# Mutations in a minibinder against a MoaF-like protein

The target was a MoaF-like domain-containing protein from Pseudomonadota.

Target sequence: MNTNSTPQKPLFAGRSFRVDYDGLSAHNIYSEDGESIHYAIVAGPYAGATGEARCAWQEISEGVYAISWQEADGATVVHVDDFVRGRSMAFFTAADKAFYRMQGPLTALADPSATQR

Starting binder sequence: SKKRRRKKQKFSFTRVSKVVKVMEALIKLYAKAPSDEEFSEIAKEYLLELMKEGFSKEELEYLFDVRDDVNAGDPELVEIFDLILDALDEIN

Folding the sequences together gives this model.
């Protein structure tokens, strides 16, 4: 499966989003070309954790993306993000092999006013 | 707060998770410790183990400060985290 679309930008490129899972909220910030992510966990027991990685994506149906990345320590993350319905699923295997399955609302943070909400 | 001295420190989920696991263990041990003094000695042992894993004292201060802030609405947890930070101050 081709991991990135080359001439077309994904819907999330250059945008920032909030995900609200049960017990964990994060801000996901995507680069202009959609090929990297910076995230920050802002609520829950892991608040203060951040990461940055190159990400790959595939649009699996209209407005729904599989987005994945591996972190420098080997942790892996797969999202299934529905930007039409505003829902996110995340599958996170930490470097110590702890496995988290999470889901909840996915909300666009306004570009360039993402910090004003 | 120490996190405002220069710039915000960045920590991976893995490093934050190690501190969270120690925090959870110490919360349980606080309930069983006969005194704050005994708890402080237990906390020092756990903090020293984190330092052996590569955390600096400054990194641990920041990470436990974040936990203190996140739990500011729970005075019992705030007391526990303050004891942990005091114990950390006593380590070289």
């Amino acid at each position: 499966m081709n991991t990135n679309s080359t001439p077309q930008k994904p819907l999330f490129a250059g945008r920032s989003f909030r995900v609200d899972y049960d017990g964990l909220s994060a801000h996901n910030i995507y680069s202009e070309d959609g090929e990297s992510i910076h995230y920050a966990i802002v609520a829950g027991p892991y608040a203060g954790a951040t990461g940055e990685a190159r990400c790959a994506w595939q649009e699996i149906s209209e407005g729904v993306y599989a987005i994945s990345w591996q972190e420098a320590d080997g942790a892996t993350v797969v999202h299934v993000d529905d930007f039409v319905r505003g829902r996110s699923m995340a599958f996170f295997t930490a470097a110590d092999k702890a496995f988290y399955r999470m889901q909840g609302p996915l909300t666009a943070l306004a570009d360039p006013s993402a910090t004003q909400r | 707060s120490k996190k405002r001295r220069r710039k915000k420190q960045k920590f991976s989920f893995t490093r934050v998770s190690k501190v969270v696991k120690v925090m959870e263990a110490l919360i349980k041990l606080y309930a069983k410790a006969p005194s704050d003094e005994e708890f402080s000695e237990i906390a020092k042992e756990y903090l020293l183990e984190l330092m052996k894993e590569g955390f600096s004292k400054e990194e641990l201060e920041y990470l436990f400060d974040v936990r203190d802030d996140v739990n500011a609405g729970d005075p019992e947890l705030v007391e526990i985290f303050d004891l942990i930070l005091d114990a950390l101050d006593e380590i070289n």

All structures were computer models, and all binding effects were predicted from them rather than measured.

## Step 1: F11Y, S12M and R67L

In the starting binder, loop residue F11 shared a backbone hydrogen bond with target T50, and S12 grazed target A49 and T50. R67, on helix 3, hydrogen-bonded to the target backbone at P45 and A47.

With F11Y, S12M and R67L in place, predicted engagement of the target was far worse. The variant could not be placed reliably, and no single mutation could be blamed. The starting design remained the parent, the best design so far and the basis for the next step.

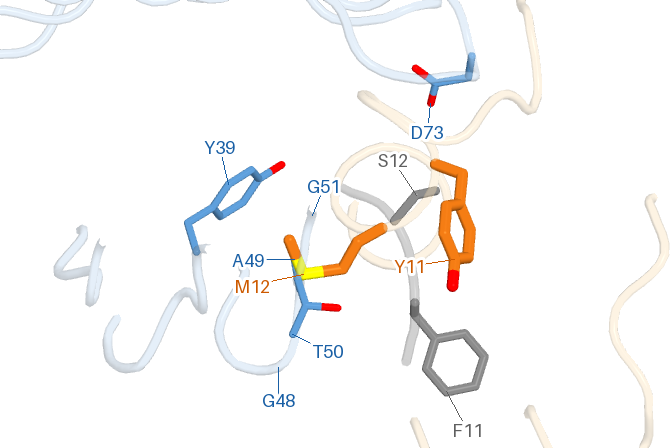
S12M and F11Y overlaid on the parent's pose, with old side chains in gray, new ones in orange and target residues, including A49 and T50, in blue. These views use one predicted model apiece and draw its polar contacts as dashes; the text counts only contacts that most of the models share.

## Step 2: K10A, F13W and V20S

Binder loop residue K10 brushed target H38 and T50. On helix 1, F13 nestled among target I41, Y46, A49, F92 and Y100, while V20 rested against Y46.

Once K10A, F13W and V20S were introduced, the design became a far weaker predicted binder and was discarded. Its pose was uncertain. Tryptophan may have crowded the hydrophobic site, and serine offered less nonpolar surface than valine.

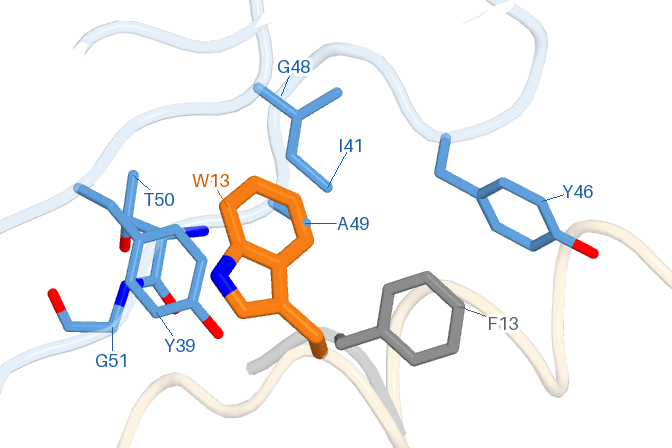
F13W overlaid on the parent's pose, near target Y39, I41 and Y46.

## Step 3: F13W and S17I

This step paired F13W with S17I, at a helix 1 serine that only skimmed target Y46.

Provided both were present, the binder's hold was expected to loosen, and the parent was kept. No dependable pose emerged. The larger ring at position 13 was again a plausible cause, although it had not been isolated.

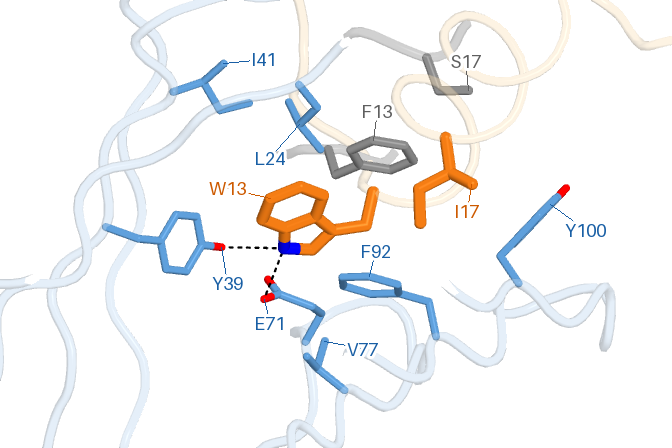
F13W and S17I with target residues including I41, F92 and Y100.

## Step 4: V70H

V70, on binder helix 3, made marginal contact with target G44 and A47.

With V70H in place, the modelled target was engaged about as well as by the parent, which was retained. H70 grazed only G44, suggesting that this peripheral position had room for a polar ring.

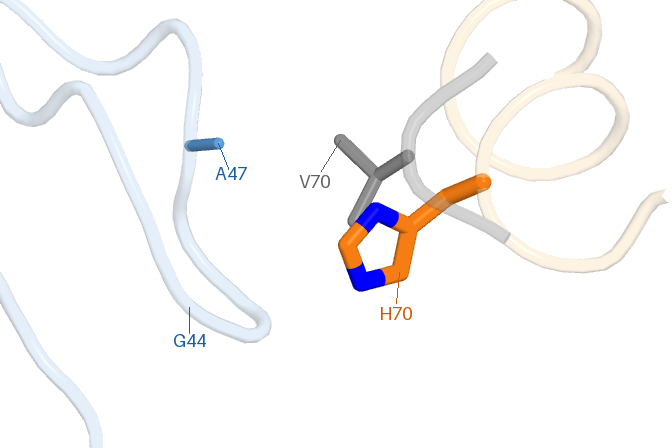
V70H beside target G44 and A47.

## Step 5: F13I and V70K

F13I removed the binder's aromatic ring from the site around target I41 and F92, and V70K put a charge in place of the lightly contacting valine.

Once both were introduced, predicted binding became far weaker, and the pair was dropped. The model gave no reliable placement. Branched isoleucine may have fitted the aromatic surroundings poorly, but the lysine could also have contributed.

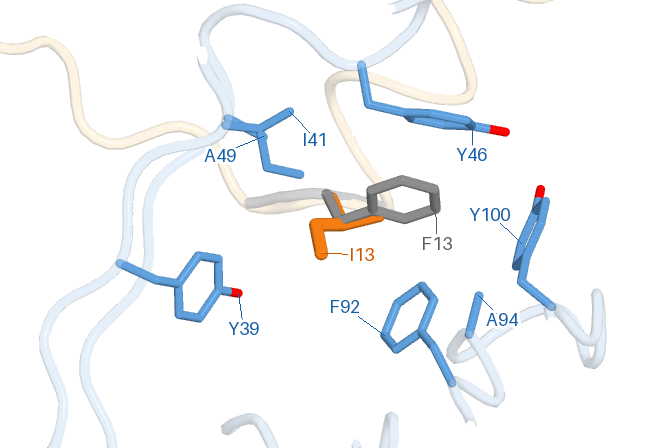
F13I among target I41, Y46, F92 and Y100.

## Step 6: F11I and T14S

Binder F11 paired through its backbone with the target strand at T50, and T14, on helix 1, hydrogen-bonded to target D73.

Provided F11I and T14S were present, the hold was predicted to tighten, and this variant became the parent. I11 kept the pairing and added backbone hydrogen bonding to T50, whereas S14 only grazed D73. Isoleucine favors extended backbones and may have steadied the pairing, though the two mutations were not separated.

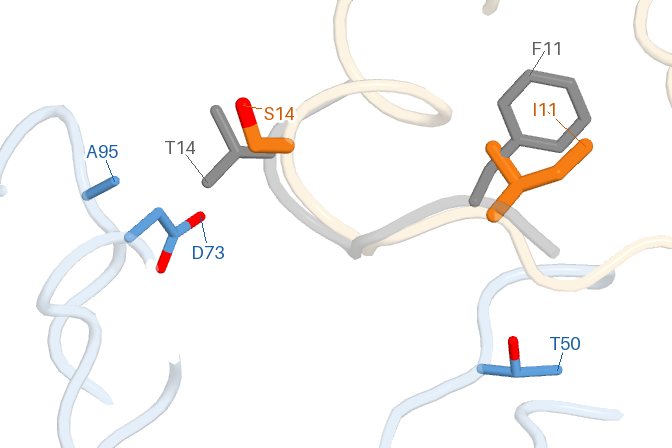
F11I and T14S with target T50, D73 and A95.

## Step 7: R67V

In the new parent, R67 hydrogen-bonded to the backbone of target A47.

With R67V in place, computed engagement was far worse, and the mutation was rejected. No trustworthy pose remained. Valine probably lacked the reach to meet the target loop, and its side chain could not donate a hydrogen bond.

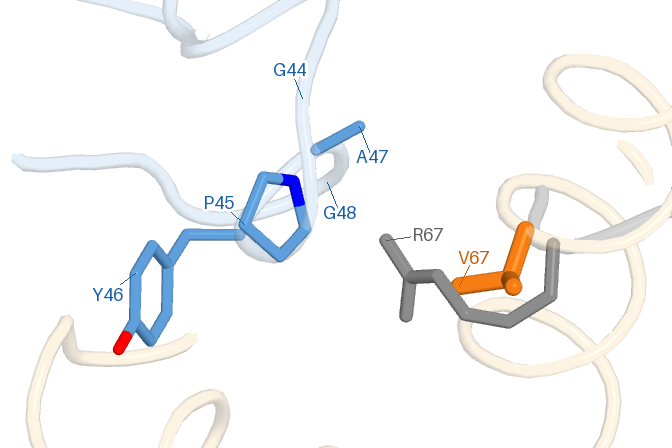
R67V overlaid on the parent's pose, near target P45 and A47.

## Step 8: I11S and Y62A

Binder I11 bonded through its backbone to target T50, and Y62, on helix 3, lay against target G48.

Once I11S and Y62A were introduced, the design became a much weaker predicted binder, and neither was kept. Its placement was unresolved. Serine may have made the loop more flexible, or alanine may have uncovered the flat surface at G48.

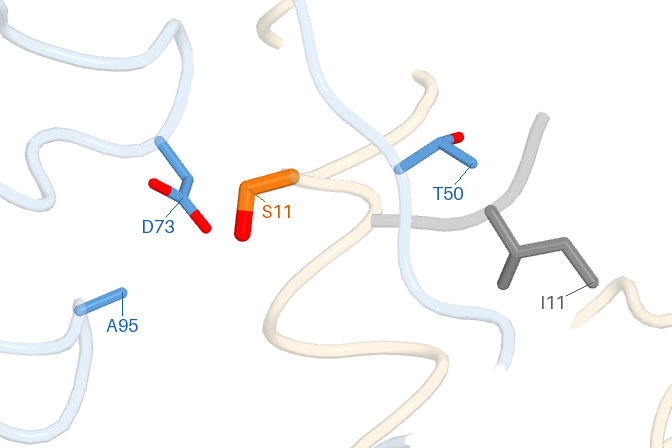
I11S overlaid on the parent's pose, with target T50, D73 and A95.

## Step 9: R67G and V70M

On binder helix 3, R67 reached the backbone of target A47, while V70 skirted target V42, G44 and A47.

With R67G and V70M present, the hold was expected to loosen greatly, so the parent stood. No credible pose was found. Losing the arginine side chain was the likelier cause, given step 7, and glycine also tends to destabilize helices.

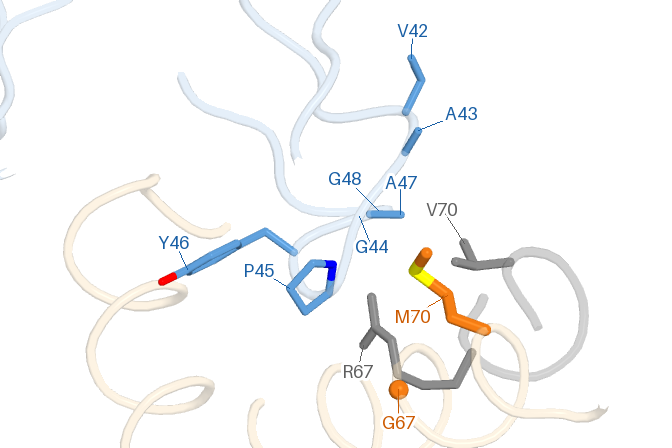
R67G and V70M beside target V42 through G48.

## Step 10: Q9T and V70L

Binder loop residue Q9 lightly touched target G48 and T50, and V70 sat at the interface edge.

With Q9T and V70L in place, the target was predicted to be engaged worse than by the parent, which was kept. T9 grazed only T50, and L70 added a faint contact with target A43. Binder S17 and V20 gained packing against target Y46 and P45, respectively. These contacts did not explain the decline.

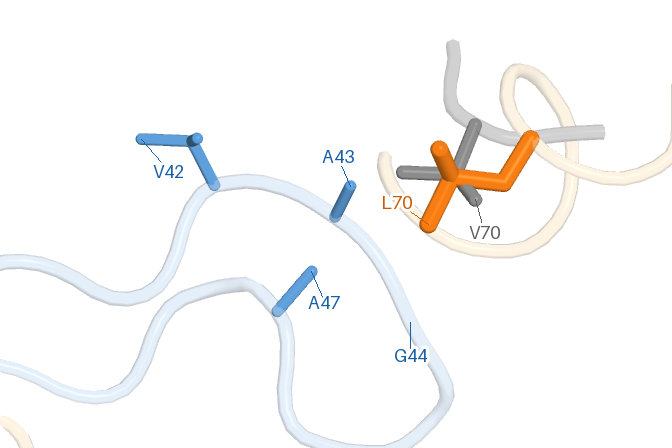
V70L with target V42, A43, G44 and A47.

## Step 11: E58D

E58, on binder helix 3, had no persistent contact with the target.

Once E58D was introduced, the design became a tighter predicted binder and the new parent. D58 likewise made no lasting contact. Binder V20 and R67 now packed against target P45, and R67 lost its hydrogen bond to target A47. The shorter acid may have acted indirectly, but the mechanism was unclear.

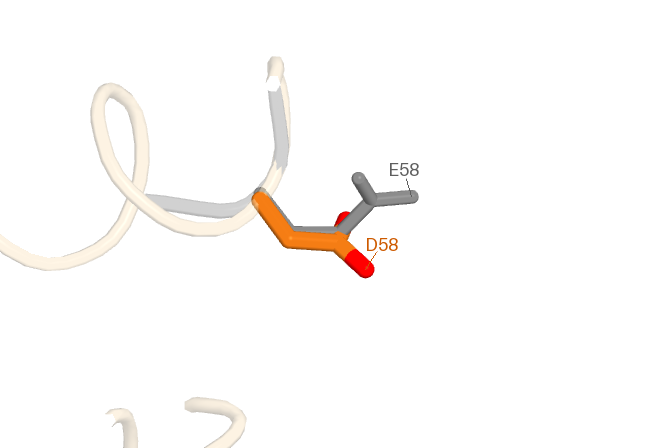
E58D, with no target residue near enough to be drawn.

## Step 12: V16A

V16, on binder helix 1, packed against target Y46 and A49.

Provided V16A was present, the hold was predicted to loosen, so valine was retained. A16 merely brushed A49. Binder F13 and L63 lost packing against target A49 and G48, respectively, and I11 lost some bonding to target T50. New hydrogen bonds to target Y39 and G48 apparently did not compensate. Valine's methyl groups probably helped to seat this hydrophobic patch.

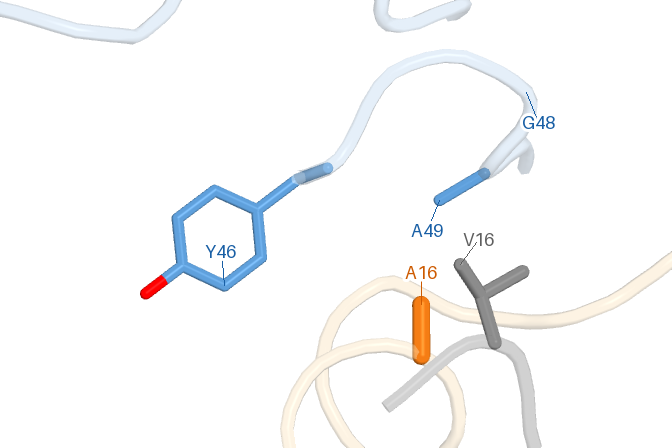
V16A near target Y46, G48 and A49.

## Step 13: K8P, E49L and R67Q

Neither binder K8, in a loop, nor E49, on helix 2, contacted the target consistently. R67 leaned on target P45.

With K8P, E49L and R67Q in place, predicted engagement improved, and all three were carried forward. Q67 hydrogen-bonded to the backbone of target G44 and P45, while binder M23 and V70 gained packing against target P45 and A43, respectively. Glutamine's amide plausibly suited the exposed loop backbone. P8 and L49 made no stable contacts, but could have helped indirectly.

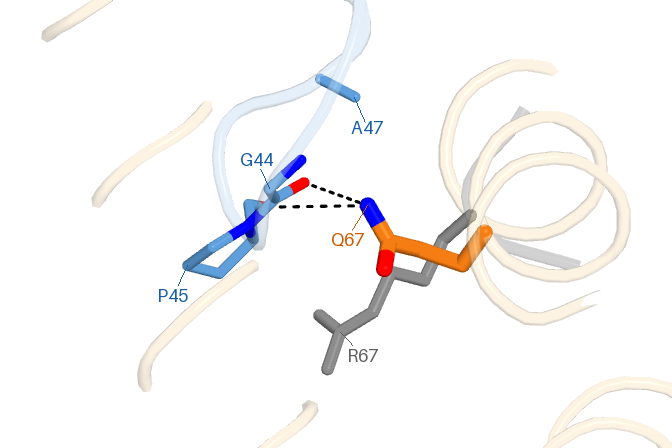
R67Q with target G44, P45 and A47.

## Step 14: P34G

P34 lay in a binder loop without sustained target contact.

Once P34G was introduced, predicted binding was neither appreciably tighter nor weaker, and the parent was unchanged. G34 also stayed off the interface, so rigidity here probably mattered little.

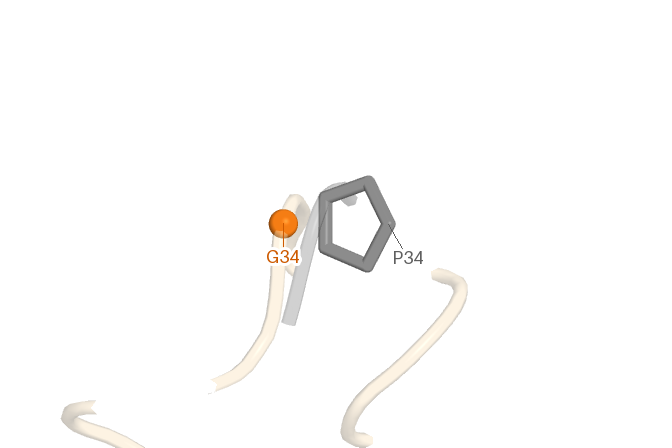
P34G, with no target residue within drawing distance.

## Step 15: S14H

In this parent, S14 on helix 1 hydrogen-bonded to target D73.

With S14H present, the binder's grip was expected to stay about the same, and serine was kept. H14 packed against target D96 instead, and binder S17 gained packing against target Y46, perhaps offsetting the lost bond.

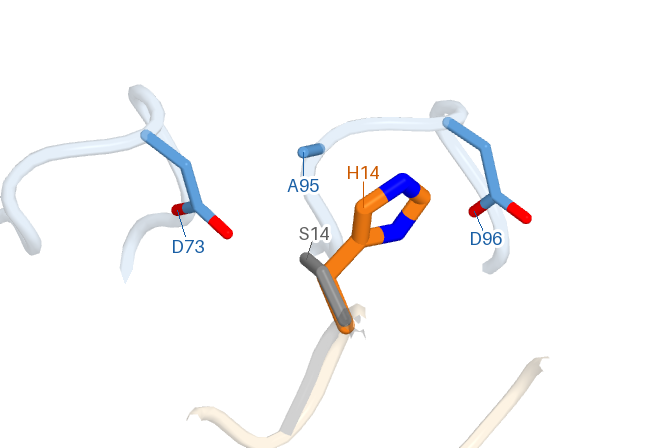
S14H with target D73, A95 and D96.

## Step 16: S17R

S17, on binder helix 1, made only glancing contact with target Y46.

With S17R in place, computed engagement was worse, and the mutation was not adopted. R17 packed against target Y46, A94 and Y100, formed a salt bridge with D96 and hydrogen-bonded to Y100. Binder F13 gained contacts with target L24 and Y39, while V70 lost its packing against target A43. The contacts did not readily explain the result, although stripping water from arginine may have been costly.

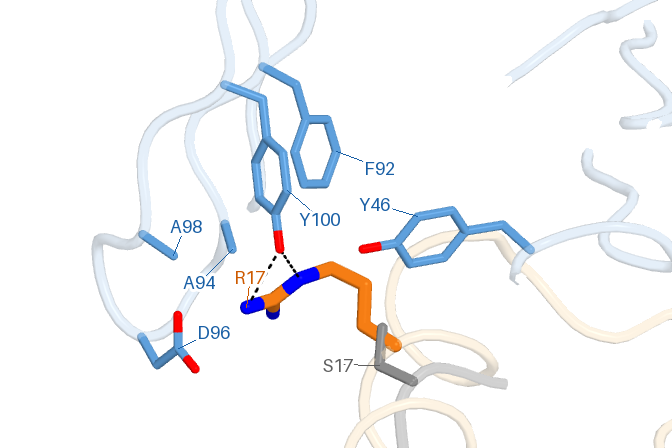
S17R among target Y46, A94, D96 and Y100.

## The final design: K8P, F11I, T14S, E49L, E58D and R67Q

The best design arose in step 13 and was predicted to bind far better than the start, with a confidently modelled interface.

Final sequence: SKKRRRKPQKISFSRVSKVVKVMEALIKLYAKAPSDEEFSEIAKEYLLLLMKEGFSKDELEYLFDVQDDVNAGDPELVEIFDLILDALDEIN

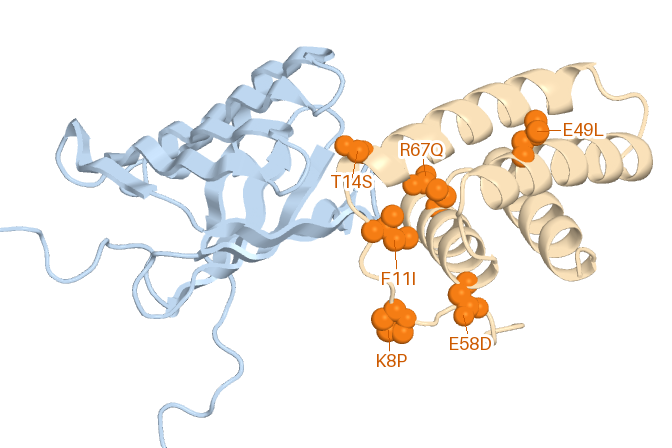
The final complex, with the target in pale blue, the binder in pale orange and the mutated side chains as orange spheres.

The predictions favored a binder that paired its backbone with target T50 through residue 11, with isoleucine in the best design, and covered the region around target Y46 with nonpolar side chains. Phenylalanine at 13 met target I41, Y46, F92 and Y100, supported by binder V16, V20 and M23. On helix 3, Y62, L63, V66 and V70 covered target G48, A47 and A43. Position 67 favored a long polar side chain able to reach the target loop, such as glutamine or arginine.

Positions 14 and 70 tolerated histidine. The predictions argued against alanine at 16, arginine at 17 and valine at 67. Less conclusively, because other mutations accompanied them, they also disfavored leucine or glycine at 67, tryptophan or isoleucine at 13, serine at 11 or 20, and alanine at 62. Additional contacts alone did not ensure tighter predicted binding.